# Substitutions in a minibinder against a DUF2384 protein

The target was a DUF2384 domain-containing protein from Massilia forsythiae: MKAFAADLGIPQDRFFRMFGIAQATVTRKALKQQAMSVDESAKIVGMAKLVGQVETMLEQSGDPELMRDFDAPKWLARWIEEPSPALGDKRPAEYMDTIEGQEMVSRLLSMMQTGAYA

The starting design was a 68-residue minibinder: SPEEKAKRGGLVFYIIESEPNPPRKDLEKLLKTWRKKLKYGIENNFSKKTIEFFKKVIKKIEEQLKKQ

The target's site was mostly helical. It offered a hydrophobic surface including L58, L66, M67, F70 and W75, charged groups at D63, E65 and R78, and hydrogen-bonding partners from Q113 to G115. The binder laid its second helix against the hydrophobic surface, while the preceding loop met target Q113 and the third helix lay beside target L66. All structures and binding outcomes were computed, and none was tested by experiment.

## Round 1: L11M and E19V

Due to L11M and E19V, the predicted interaction was severely undermined. Binder L11 had nestled among target V54, M57, L58, W75 and Q113, and binder E19 had formed a salt bridge with target R78. The variant could not be placed reliably on the target. Disturbed packing or the missing charge could have been responsible.

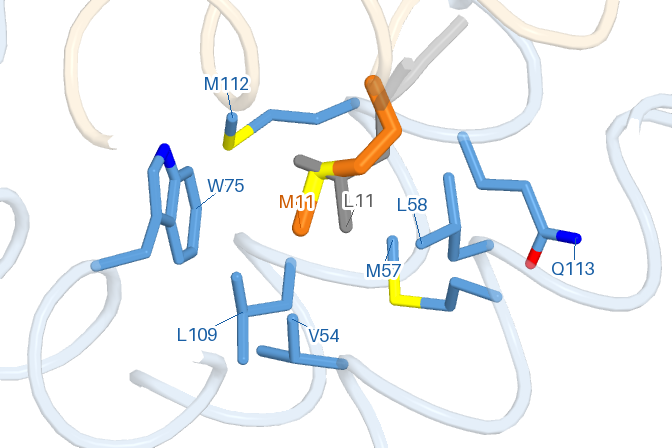
L11M is shown near target V54, M57, L58 and W75, with the old side chain gray, the new one orange and target residues blue. Throughout, dashed lines are the polar contacts of just the one model drawn; the discussion ignores those that don't recur across predictions.

## Round 2: I16R

Once I16R was made, the modeled interaction was weakened. In the binder's second helix, isoleucine had rested against target L66 and M67. Arginine still touched M67 and hydrogen-bonded to the L66 backbone, but that bond apparently did not repay the loss of a compact hydrophobic side chain.

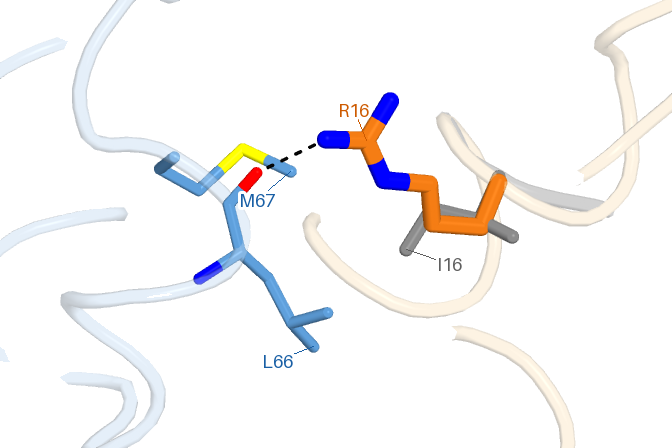
I16R is shown beside target L66 and M67.

## Round 3: K7L

There was reason to expect that K7L made binding much weaker. Lysine in the binder's first helix had leaned on target T114, and with leucine no dependable binding arrangement emerged. A shorter, branched, uncharged side chain may have been a poor partner for this polar spot.

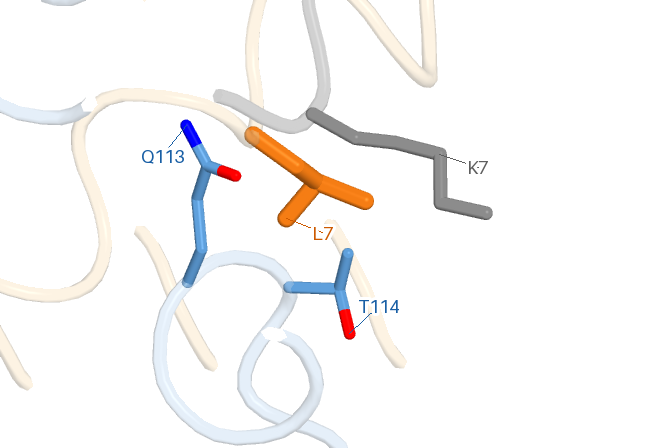
K7L appears with target Q113 and T114.

## Round 4: D26N

When D26N was evaluated, the binder was predicted to bind far more weakly than the running best. Aspartate in its third helix had touched target L66, and the variant's position on the target was uncertain. Asparagine removed a charge with little change in size, but the original contact did not explain so large an effect.

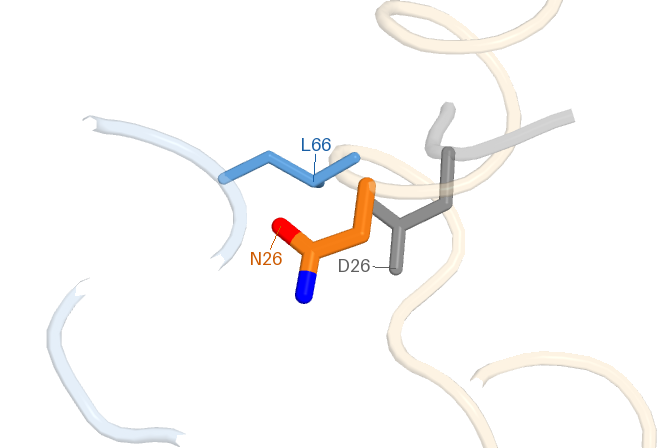
D26N is drawn next to target L66.

## Round 5: K7R and I42L

Due to K7R and I42L, the predicted interaction was reinforced. Binder R7 kept lysine's contact with target T114 and added hydrogen bonds to the backbone of T114 and G115, a role suited to its guanidinium group. Position 42, in the binder's third helix, had no lasting target contact before or after. The new bonds offered a plausible explanation, although neither substitution was tested alone. Both were carried into the new running best.

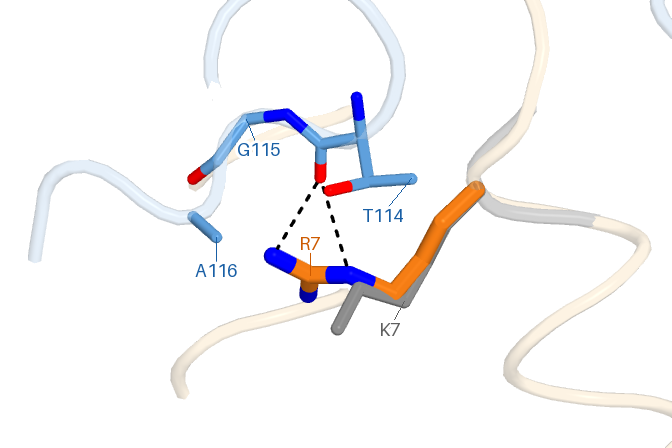
K7R is shown with target T114, G115 and A116.

## Round 6: K60E

Once K60E was made, the modeled interaction remained about as strong as in the running best. Neither residue at this position in the binder's fourth helix steadily touched the target, which probably explained why charge reversal mattered little. The substitution was not retained.

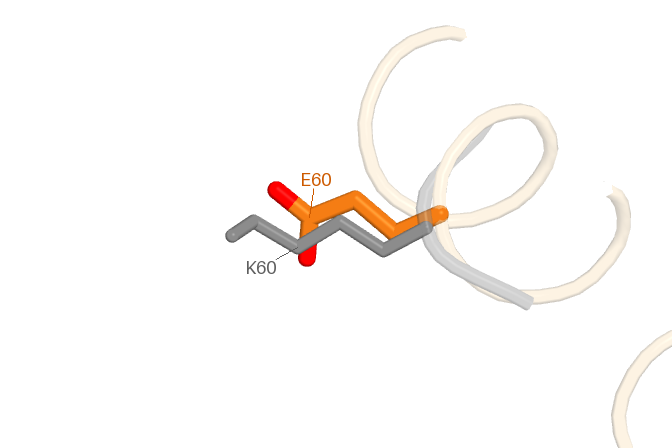
K60E is shown with no target residue near enough to draw.

## Round 7: R8G

R8G was expected to make binding much weaker. Arginine in the binder's loop had lain against target Q60, whereas glycine only grazed target Q113. Removing the side chain cost the Q60 contact and may also have loosened the loop.

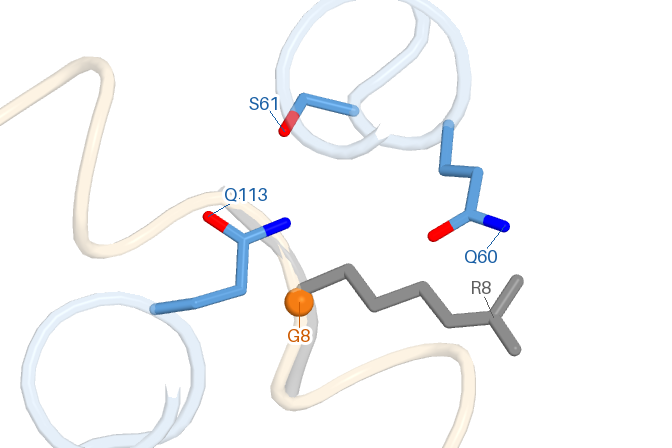
R8G appears with target Q60, S61 and Q113.

## Round 8: L11Q and Y14R

Evaluated together, L11Q and Y14R gave far weaker predicted binding than the running best. In the binder's second helix, L11 had covered the target's hydrophobic surface, and Y14 had met target W75, W79 and M112. No trustworthy complex emerged for the variant. Burying polar or charged groups there was probably costly, though the individual effects could not be separated.

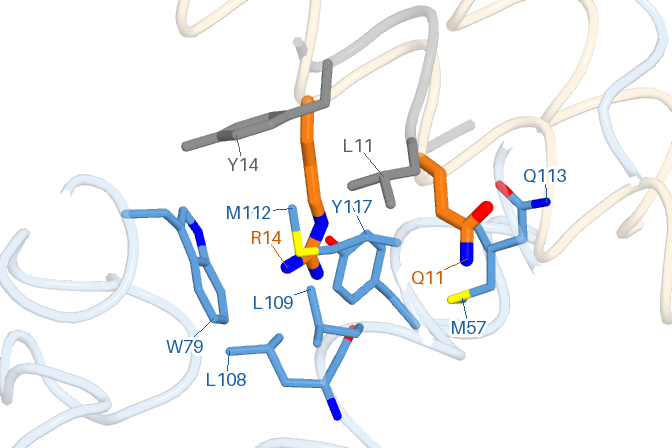
L11Q and Y14R are laid onto the earlier design's pose, near target M57, W79, M112 and Q113.

## Round 9: G9L

Due to G9L, the computed interaction was greatly undermined. Glycine in the binder's loop had hydrogen-bonded through its backbone to target Q113, and the leucine variant found no convincing placement. The loop may have needed glycine's small size or its access to unusual backbone angles.

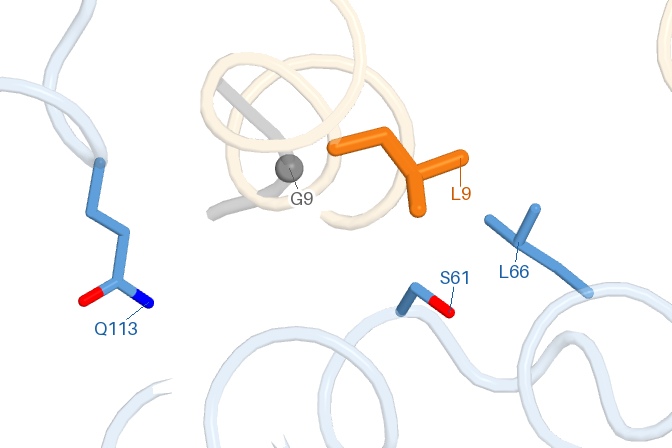
G9L is drawn with target S61, L66 and Q113.

## Round 10: E17M

Once E17M was made, the predicted interaction was strengthened. Neither residue at this position in the binder's second helix made persistent target contact, and elsewhere binder L30 lost touch with target L66. The contacts therefore did not explain the gain. E17M joined the running best.

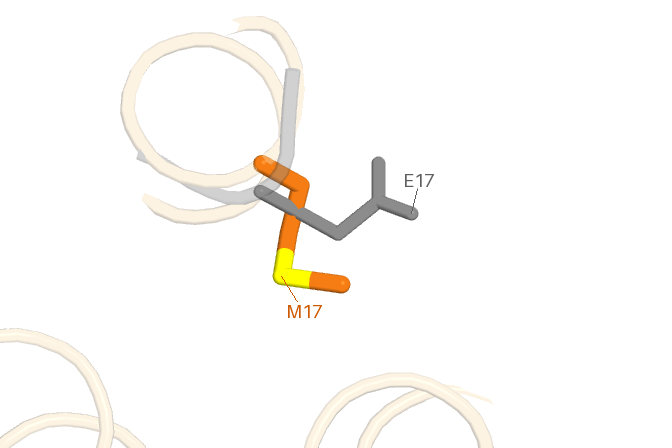
E17M is shown with no target residue within drawing distance.

## Round 11: F53Y

There was reason to expect that F53Y made binding stronger. Phenylalanine in the binder's fourth helix had rested on target T114 and G115. Tyrosine preserved that packing and added a hydrogen bond to the G115 backbone, suggesting that its hydroxyl was a useful addition to a ring already in place. Elsewhere, binder T33 gained a hydrogen bond to target D63, while binder I15 lost contact with target L58. F53Y was carried forward.

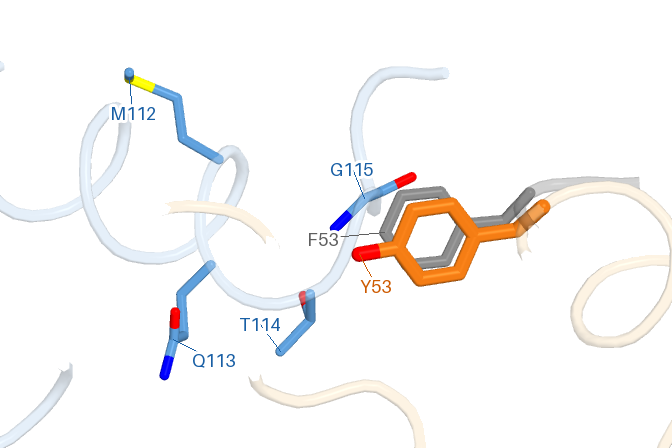
F53Y appears beside target M112, Q113, T114 and G115.

## Round 12: D26G and K49I

With D26G and K49I, the binder was predicted to bind about as strongly as the running best. Binder G26 only brushed target L66, where aspartate had packed, and position 49 in the binder's fourth helix had no stable target contact either way. Aspartate thus seemed dispensable in this combination, leaving the D26N result unexplained. Neither substitution was kept.

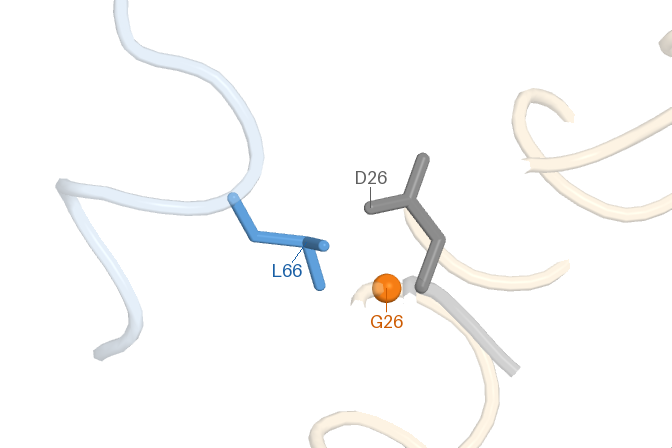
D26G is shown near target L66.

## Round 13: G10H

Due to G10H, the modeled interaction was sharply weakened. At the start of the binder's second helix, histidine kept glycine's backbone bond to target Q113 and added contacts with target M112, T114 and G115. Binder L11 and V12 gained contacts too. However, binder G9 and L11 lost hydrogen bonding to the target Q113 side chain, and L11 left target V54. The larger residue apparently displaced its neighbors from a better fit.

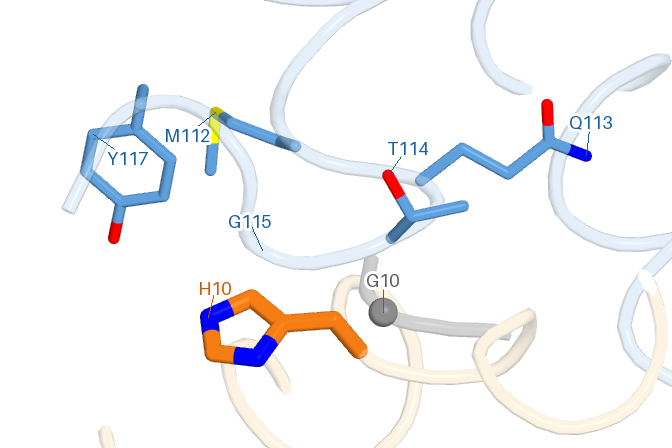
G10H is drawn with target M112, Q113, T114 and G115.

## Round 14: R8K

Once R8K was made, the predicted interaction was essentially preserved. Lysine in the binder's loop hydrogen-bonded to target Q60, against which arginine had packed. Together with R8G, this suggested that either long, basic side chain could serve here. The running best kept arginine.

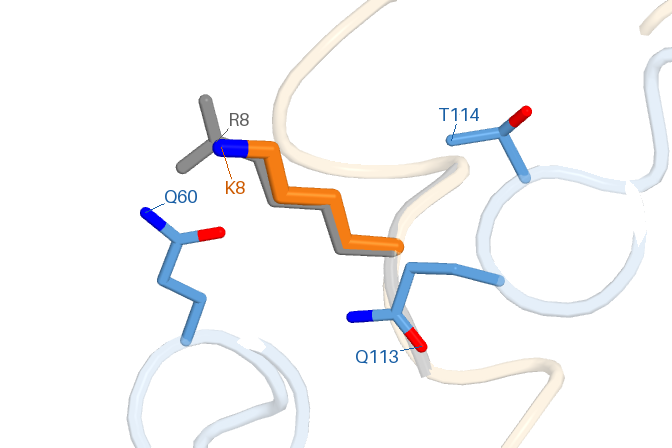
R8K appears with target Q60, Q113 and T114.

## Round 15: L11F and D26N

L11F and D26N together were expected to make binding much weaker. Binder F11 retained leucine's partners and also reached target F70 and M112, but binder Y14 lost contact with target W79. Binder N26 still lay against target L66. The larger ring may have crowded the interface, but D26N had already been damaging alone, so the loss could not be assigned to L11F.

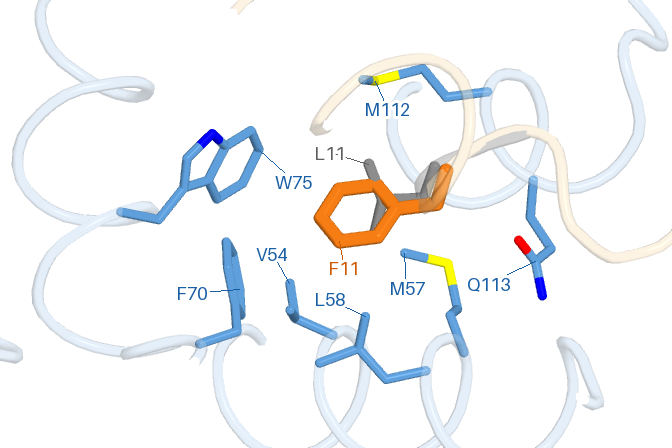
L11F is shown among target V54, M57, L58, F70, W75 and M112.

## Round 16: G9S and K29L

When G9S and K29L were evaluated, predicted binding was far weaker than for the running best. Binder S9 lost glycine's hydrogen bonds and only skimmed target S61 and Q113. In the binder's third helix, L29 still touched target L66 but lacked lysine's salt bridge to target E65. Binder R8 also shifted from target Q60 to S61 and Q113, and binder Y53 lost its bond to target G115. Both loop rearrangement and the missing charge could have contributed.

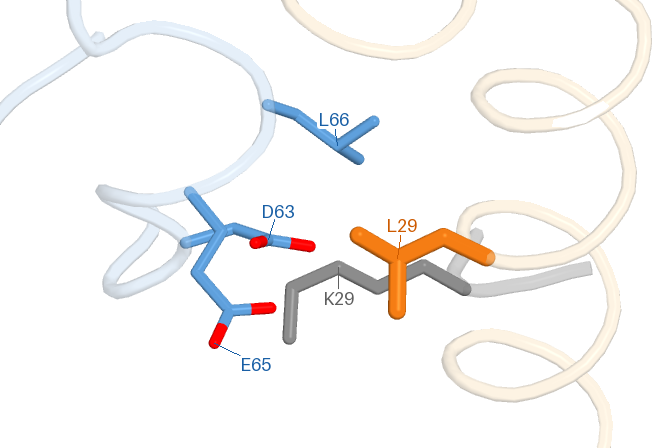
K29L is drawn beside target D63, E65 and L66.

## The design with K7R, E17M, I42L and F53Y

The best design overall came from round 11. It had a confidently modeled interface and far better predicted binding than the start.

Its sequence was: SPEEKARRGGLVFYIIMSEPNPPRKDLEKLLKTWRKKLKYGLENNFSKKTIEYFKKVIKKIEEQLKKQ

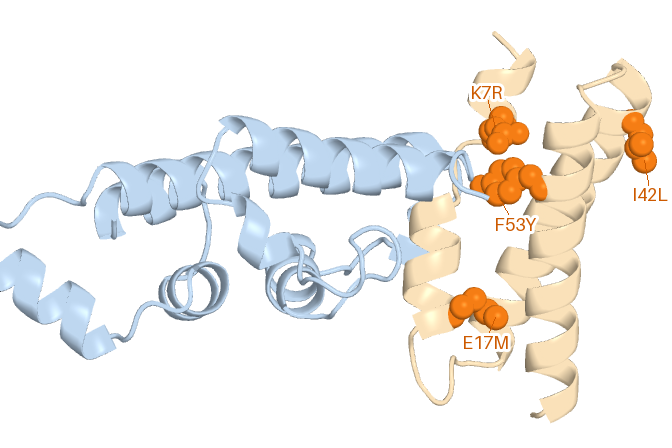
The final complex is shown with the target pale blue, the binder pale orange and the side chains from K7R, E17M, I42L and F53Y as orange spheres.

## What the target wanted from a binder

The predictions favored hydrophobic or aromatic side chains at binder L11, V12, Y14, I15 and I16, covering the target surface around M67 and W75. They favored glycine at binder positions 9 and 10, where the backbone bonded to target Q113, and arginine or lysine at position 8, facing target Q60. Around this center, the preferred design used hydrogen-bond donors at R7 and Y53 to reach the backbone of target T114 and G115, and paired its K29 and T33 with target E65 and D63. Methionine was favored at binder position 17 without an evident contact.

The substitutions to avoid, according to the predictions, added bulk at binder positions 9 or 10, removed the side chain at 8, put leucine at 7 or asparagine at 26, or placed polar groups on the hydrophobic face. Every replacement of binder L11 fared poorly, although each came with another substitution. Added contacts were most promising when they left the hydrogen bonds to target Q113 and the central packing intact.